A binder for this site on cytochrome b-c1 complex subunit 7 from Trichoplax had to cover exposed aliphatic and aromatic side chains while accommodating the acidic and basic residues among them. Burying nonpolar surface is generally favorable, but any polar group buried along with it needs a partner to replace the water it loses. A 90-residue minibinder with three helices was edited against this mixed surface. All structures and binding effects described here, however plausible, were computed and not measured.

Target sequence: MANKVVKGAEIARQLPLSRRIFAAVAEWWQNASGYRKYGLKREDLLNDEIPNIAEALRRLPEDEYMARQWRIKRALDCSLKNTYLPREEWTKVEDDKFYLKPYLDLVEKEKTERKSFDNQ

Starting binder sequence: GHDFSSEDILEYLDELEEKIIEAIVKLAILVAKAEENGGHISSETREEIKENAKELIELIDKYFKYFPGPFVTADLQELKEILLEFLEAN

The predicted pose of the binder on its target:
């Protein structure tokens, strides 16, 4: 946030409600893939405290897990510095693979199969 | 309804993002139409705006459950605060 945050907030409160909503949406829409400017992949953003996600992460090969942790650490450093990575280091769309999805699907399948068996 | 015992989390999150966009657009249009009347809002329109704002806040909170980090939440948090201010005033 800029040194003029207080003045910006005061000005923003003077705008009509529709303009305030539109501004927030436009910003969110513009930043929908903004995580890539931090070198992140989409699945890096998932809450690792959610049980199925936590289990999928436990199953991830060690080298992929360590790469994930490094991407997150680098992104947090950028965020603290209020900056982005150099453009050549941004996550490319073609590199933003759903690396966790196979494990998420497996965890969910096993949960569903256990439920079905237990109900017999 | 969606739950995690029977559905793909990533598909659910994509659908949730779509619902958030739709709810935002619907609310923005409704509010903009109300503002065209010189800011005078009928009781019925005020309640409709309030209901849509509450629904949008619920969708945003579901989104934050899955994406709690600083990289995606700031923009929607600002929107949530705008909506809460409106609900408190009305």
């Amino acid at each position: 946030m800029a040194n003029k945050v207080v003045k910006g907030a005061e000005i923003a409160r003077q705008l009509p409600l529709s303009r305030r909503i539109f501004a927030a949406v436009a910003e969110w829409w513009q930043n929908a893939s903004g995580y890539r400017k931090y070198g992140l992949k989409r699945e890096d953003l998932l809450n690792d405290e959610i049980p199925n996600i936590a289990e999928a992460l436990r199953r991830l090969p060690e080298d992929e897990y360590m790469a994930r942790q490094w991407r997150i650490k680098r992104a947090l450093d950028c965020s603290l510095k209020n900056t982005y990575l150099p453009r050549e280091e941004w996550t490319k769309v073609e590199d933003d693979k759903f690396y966790l999805k196979p494990y998420l699907d497996l965890v969910e399948k096993e949960k569903t199969e256990r439920k079905s068996f237990d109900n017999q | 309804g969606h739950d995690f015992s029977s559905e793909d989390i990533l598909e659910y999150l994509d659908e949730l993002e779509e619902k958030i966009i739709e709810a935002i657009v619907k609310l923005a249009i409704l509010v903009a139409k109300a503002e065209e009347n010189g800011g005078h809002i009928s009781s019925e329109t005020r309640e409709e705006i309030k209901e849509n704002a509450k629904e949008l806040i619920e969708l945003i909170d579901k989104y934050f459950k899955y994406f709690p980090g600083p990289f995606v939440t700031a923009d929607l948090q600002e929107l949530k605060e705008i909506l809460l201010e409106f609900l408190e005033a009305n």

Edits always refer to binder residues. Each design was built on, and compared with, the best design up to that point, called the baseline.

Design 1 combined E7N and N37K. Both lay in binder loops, where E7 grazed target E108 and N37 had no persistent contact. In the presence of these edits, predicted binding appeared essentially unaffected, and the baseline was kept. N7 brushed target K101, D105 and E108, while K37 remained free. Both side chains were probably too exposed to solvent for their charge to matter.

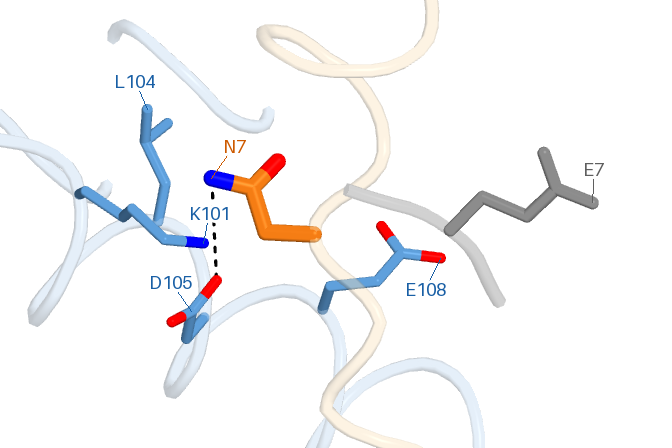
E7N near target K101, L104, D105 and E108, with the old binder overlaid on the new pose (old side chain gray, new orange, target residues blue). These views use one predicted model apiece and draw its polar contacts as dashes; the text counts only contacts that most of the models share.

Design 2 made the single edit E7P at the same loop position beside target E108. It was flagged as probably neutral for predicted affinity and was not retained. P7 grazed E108 much as glutamate had, suggesting that neither charge nor backbone freedom was important here.

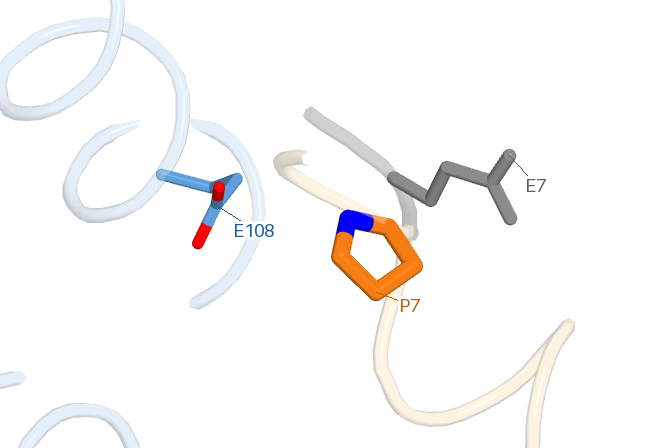
E7P beside target E108.

Design 3 introduced L10P in the binder's first helix, where leucine rested against target E43, F98, K101 and L104. The edit was predicted to leave binding about unchanged, so the baseline stood. P10 kept only F98 and K101, but binder Y12 gained a hydrogen bond to target E43, and binder L13 reached target R42 and F98. These neighbors may have compensated, and proline is usually least disruptive near the start of a helix.

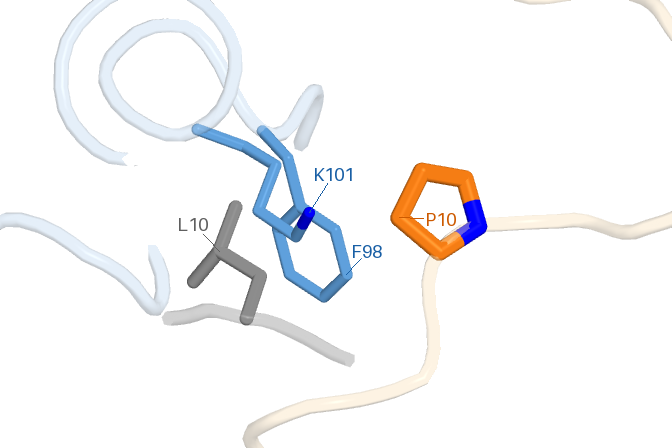
L10P with target F98 and K101, the old binder overlaid on the new pose.

Design 4 applied P68S, G69L and F71V around the entry to the binder's third helix. P68 had touched target N47, G69 had no stable partner, and F71 lay among target Y38, L40, L45, A75, L76 and S79. Together the edits produced tighter predicted binding, and this design became the baseline. S68 kept N47, L69 reached target L45 and I72, and V71 retained only Y38. Binder P70 met target L76, while binder Y63 and the backbone of binder V72 formed hydrogen bonds to target W28. Redistributing the nonpolar bulk may have seated the loop better, although no single edit could be credited.

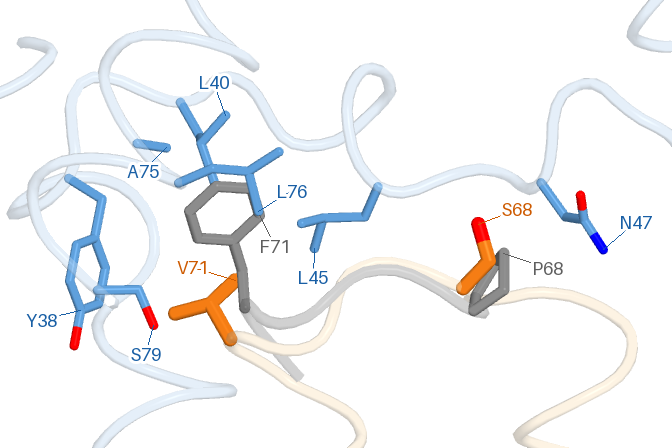
F71V and P68S among target Y38, L40, L45, N47, A75, L76 and S79.

Design 5 paired L27A with S68G. L27, in the first helix, had leaned on target I21, and S68 on target N47. The pair was predicted to lose to the baseline on binding and was discarded. A27 made no lasting contact, G68 formed a backbone hydrogen bond with target L45, and binder P70 left target L76. Lost nonpolar cover or a looser loop could have outweighed the new bond.

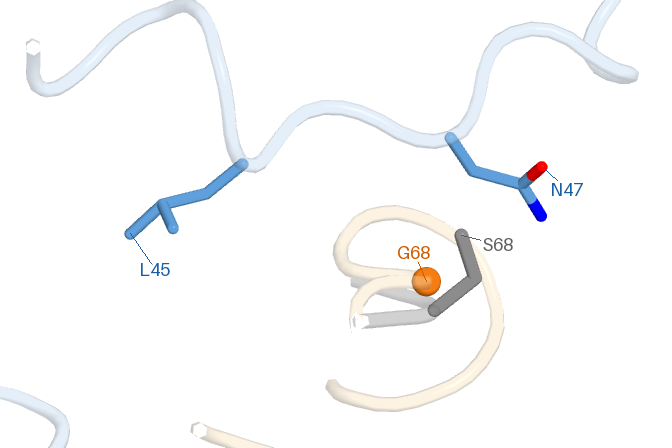
S68G with target L45 and N47.

Design 6 contained E35M and F67M. E35, in the first helix, had hydrogen-bonded to target S18 and to the backbone of target L17 and S18, while loop residue F67 lay on target L45 and L46. Carrying these edits, the binder formed a weaker modelled interaction than the baseline, and neither was kept. M35 lost its hold on the target, M67 kept only L45, and the hydrogen bonds to target W28 disappeared. A carboxylate suits the exposed backbone amides at the start of a helix, a role that methionine probably could not fill, though F67M may also have contributed.

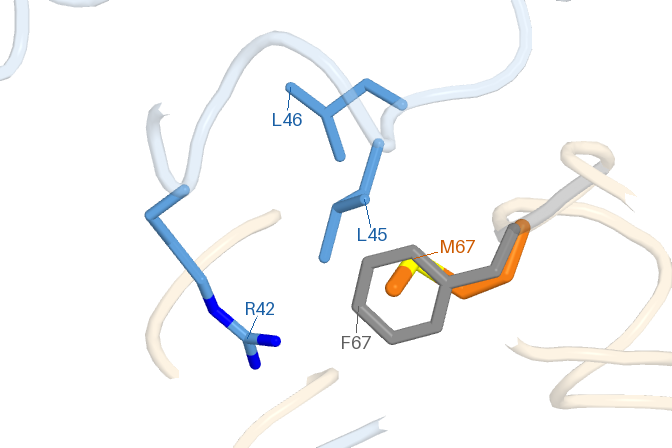
F67M with target R42, L45 and L46.

Design 7 combined L10F, Y63V and P70L. L10 had contacted target E43, L46 and F98, Y63 in the second helix both touched and hydrogen-bonded to target W28, and P70 touched target L76. With these edits present, predicted binding appeared greatly diminished, and the baseline was kept. The complex could not be modelled reliably, so contacts offered no explanation. Valine could not have supplied the tyrosine hydroxyl, but any of the edits might have been responsible.

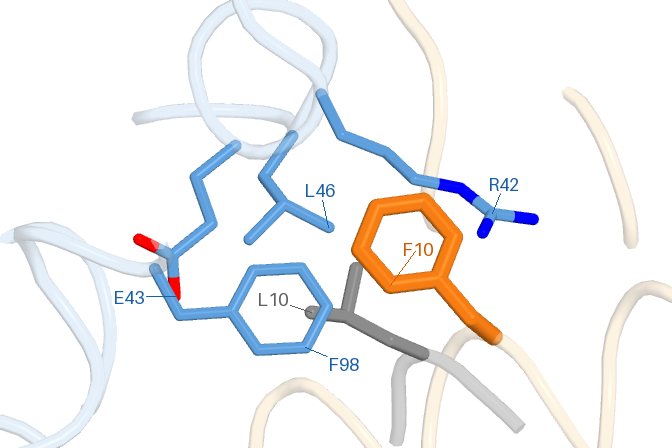
L10F with target R42, E43, L46 and F98.

Design 8 made the edit S6G in the binder's N-terminal loop, where serine touched target K101 and L104. The prediction flagged no clear change in affinity, and the edit was set aside. G6 formed a backbone hydrogen bond to target E108, which may have been an even exchange for the small side chain's packing.

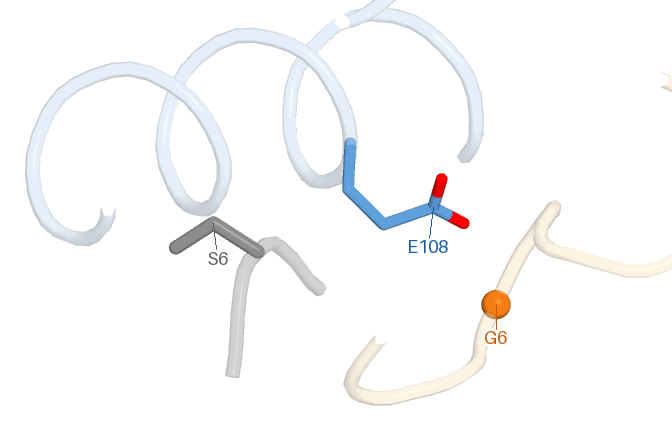
S6G beside target E108, the old binder overlaid on the new pose.

Design 9 brought together S5P, L10P and E17S. Loop residue S5 had skimmed target D105 and E108, and L10 lay on target E43, L46 and F98. E17, in the first helix, formed a salt bridge with target R42 and touched target W28 and W29. The combination was predicted to make a poorer binder and was rejected. Neither proline held a contact, and S17 only brushed W28. The missing salt bridge was a plausible cause, though this design could not separate it from the prolines.

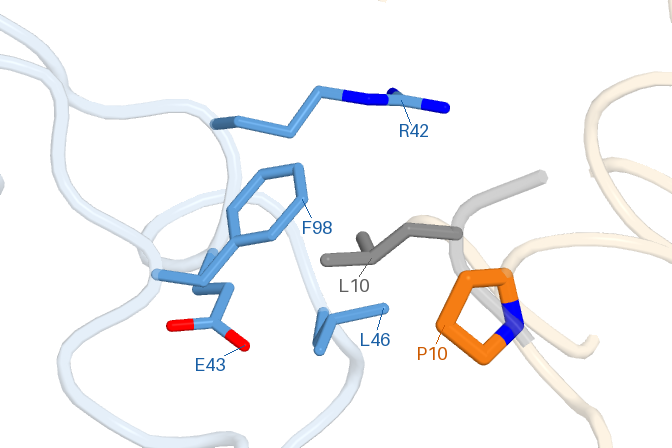
L10P with target R42, E43, L46 and F98.

Design 10 paired E17R with L27M, altering the partners of target R42 and I21, respectively. The result was weaker computed binding, and the baseline stood. R17 hydrogen-bonded to the backbone of target W28 and W29 and touched target A32, but the salt bridge was gone, and M27 scarcely reached I21. The new bonds apparently did not repay these losses, and a cation would be expected to suit the neighborhood of R42 poorly.

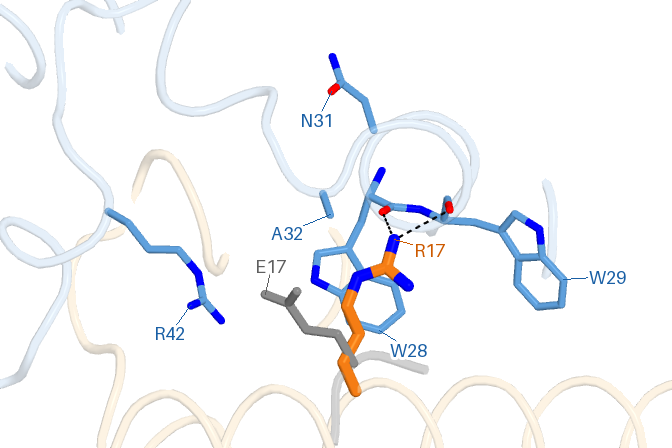
E17R with target W28, W29, N31, A32 and R42.

Design 11 applied V72I and D75G in the third helix. V72 had touched target L45 and bonded through its backbone to target W28. D75 hydrogen-bonded to target N31 and lay against target W28 and the like-charged E27. The pair was predicted to win on binding and became the baseline. I72 contacted target N31, A32 and L45, whereas G75 made only glancing contacts. Fuller packing and removal of a crowded carboxylate could both have helped, although binder E78 now approached target E27 instead.

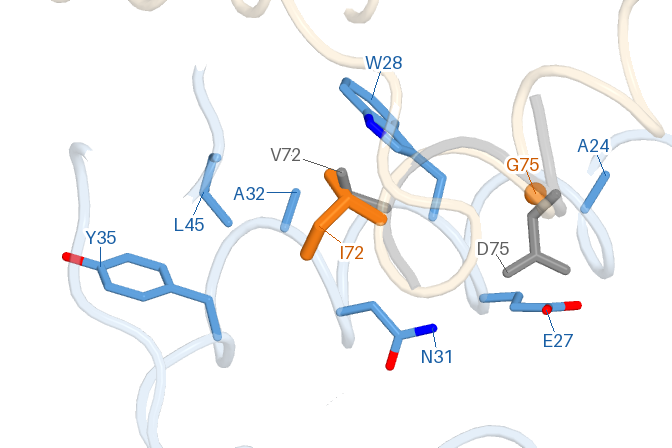
V72I and D75G with target A24, E27, W28, N31, A32, Y35 and L45.

Design 12 tested S5P alone, at a loop position that now only grazed target D105. Carrying this edit, the binder formed a stronger predicted interaction than the baseline, which it replaced. P5 had no persistent target contact, and the only gain was distant, between binder I24 and target W28. Proline may have restrained the N-terminal loop, but the contacts did not account for the result.

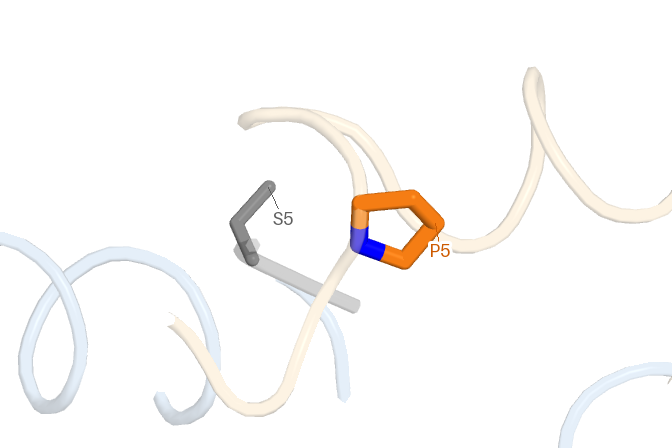
S5P, the old binder overlaid on the new pose, with no target residue near enough to draw.

Design 13 combined F4G and D8S in that loop. F4 had rested on target I53, and D8 formed a salt bridge with target K101. In their presence, modelled binding appeared diminished, and both were dropped. G4 lost contact and S8 only skimmed K101. Either loss could have loosened this end of the binder, as could the flexibility of glycine.

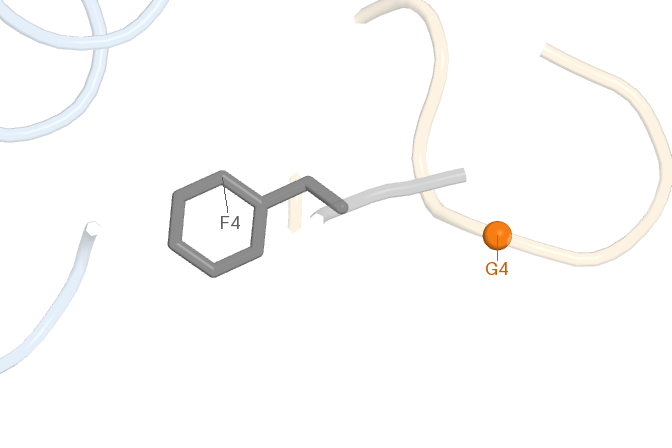
F4G, the old binder overlaid on the new pose, with no target residue near enough to draw.

Design 14 paired Y63F with V71R. Y63 had its hydrogen bond and packing with target W28, while V71 touched target Y38 and S79 and bonded through its backbone to target N31. The prediction flagged a large loss of affinity, and the baseline was kept. F63 and R71 made only marginal contact with W28 and S79, respectively, and binder I72 left target L45. The missing hydroxyl and a long, charged side chain at a largely nonpolar patch were both plausible causes.

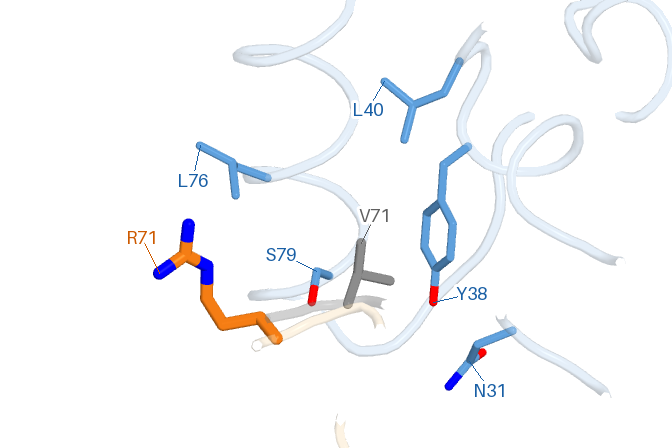
V71R with target N31, Y38, L40, L76 and S79.

Design 15 contained F4I, L76W and E85W. F4 had touched target I53, and in the third helix L76 lay on target W28 and E85 formed a salt bridge with target R20. These edits were predicted to leave a much poorer binder and were discarded. I4 lost contact, W76 still met W28, and W85 lay against R20 without the charge pairing. Binder I20 and I24 left target W28, and binder I21 left target W29, suggesting that the added bulk had pushed the first helix off the target's tryptophans.

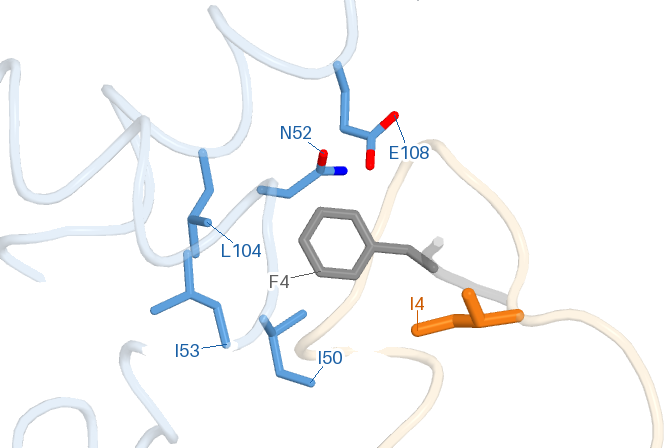
F4I with target I50, N52, I53, L104 and E108.

Design 16 combined E17S and V71P. E17 had paired with target R42, and V71 contacted target N31, Y38 and S79. The edits produced much weaker predicted binding and were not retained. S17 lay on target W28 without the salt bridge, while P71 preserved all of valine's contacts. Any cost of proline was therefore not evident from its partners and may have involved backbone geometry.

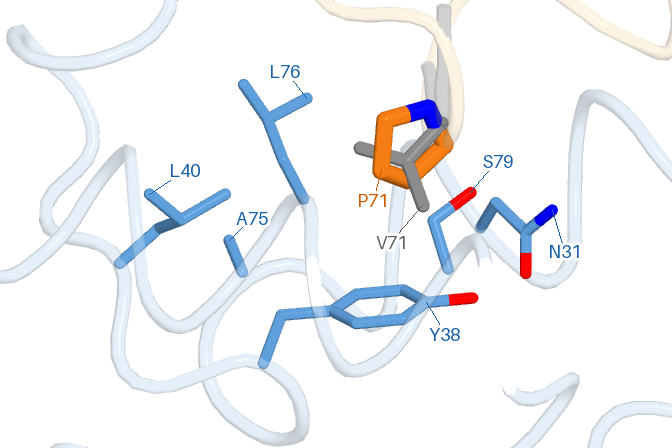
V71P with target N31, Y38, L40, A75, L76 and S79.

Design 17 made E17S alone, again replacing the glutamate paired with target R42. It was predicted to lose on binding, and the baseline stood. S17 only grazed target W28. This isolated result supported a role for the salt bridge, and because the loss was smaller than in design 16, V71P had probably added a penalty of its own.

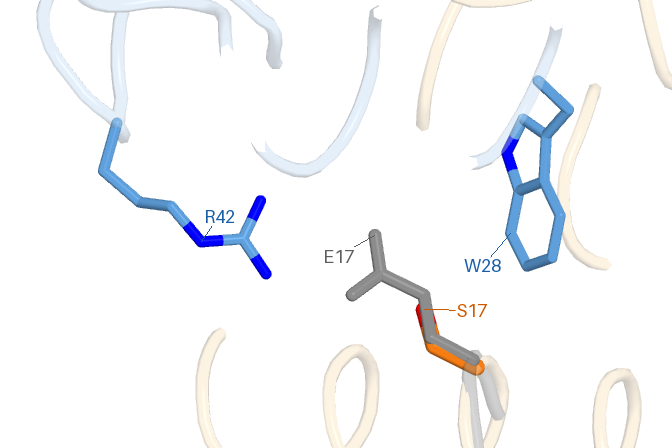
E17S with target W28 and R42.

Design 18 applied I21L and I24G in the first helix. Binder I21 had touched target W28 and W29, and I24 touched target V25 and W28. Carrying both edits, the binder formed a stronger computed interaction, and the design became the baseline. L21 kept W29, and G24 only brushed target I21 and V25. Binder E17 gained contact with target W28, and binder L27 with target I21. Less bulk may have let the helices settle together, although the two edits were not separated.

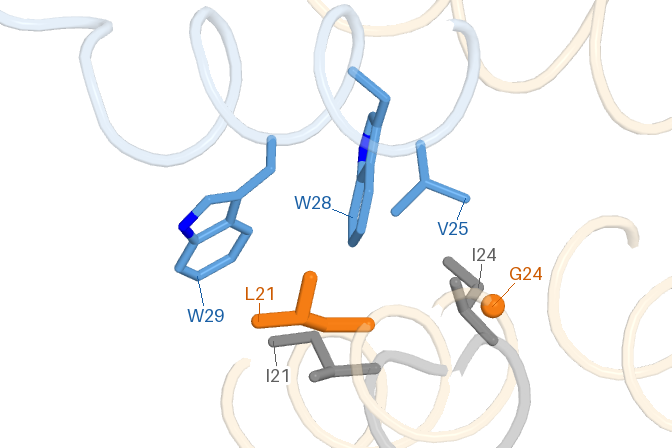
I21L and I24G with target V25, W28 and W29.

Design 19 combined F4V, E7N and K65E. F4 by now had no stable contact, E7 skimmed target K101, and K65, in the second helix, bonded through its backbone to target N47. With these edits, predicted binding appeared essentially unaffected, and the baseline was kept. V4 stayed free, N7 grazed target K101 and D105, and E65 preserved the bond. The charge reversal was probably tolerated because that contact did not use the side chain.

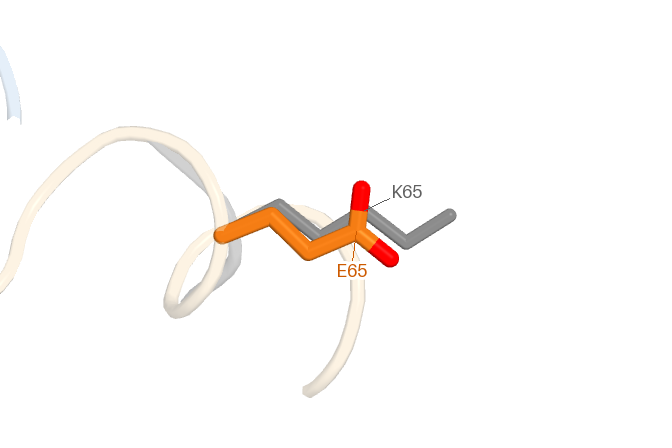
K65E, with no target residue near enough to draw.

Design 18 was the best overall and was predicted to bind far better than the starting design, with a confidently modelled interface. It carried S5P, I21L, I24G, P68S, G69L, F71V, V72I and D75G.

Final binder sequence: GHDFPSEDILEYLDELEEKILEAGVKLAILVAKAEENGGHISSETREEIKENAKELIELIDKYFKYFSLPVITAGLQELKEILLEFLEAN

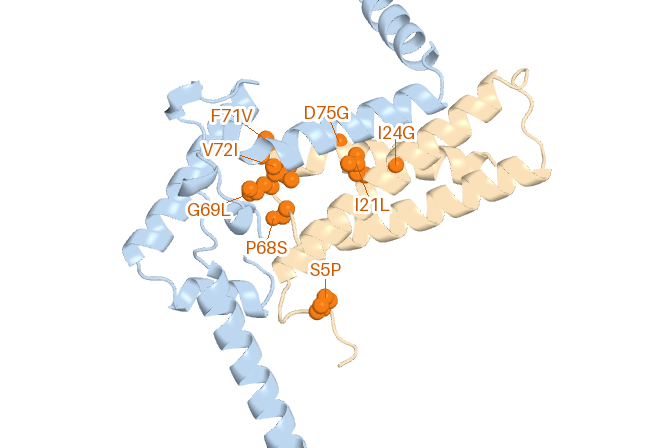
The final complex, with the target pale blue, the binder pale orange and side chains that differ from the start shown as orange spheres.

The predictions favored a binder that enclosed the target's nonpolar helical face with moderately sized side chains. Binder I20, L21, Y63 and L76 covered target W28 and W29, with Y63 also supplying a hydrogen bond, while binder L27, A28, V31, L79, L83 and F86 covered target L17 and I21. Binder F67, L69 and I72 met target L45, and a compact valine at binder position 71 met target Y38. Glycine at binder positions 24 and 75 and proline at position 5 accompanied predicted gains, though only the proline was tested alone.

Among polar contacts, the predictions most clearly favored an acid at binder position 17 facing target R42. Evidence from combined edits also supported keeping binder E35 against target L17 and S18, and binder E85 against target R20. Binder positions 6, 7, 37 and 65 tolerated the substitutions tried. The predictions argued against removing the charge at position 17 and, less directly, against losing the Y63 hydroxyl, placing arginine or proline at position 71, or crowding target W28 with a large aromatic residue at binder position 76.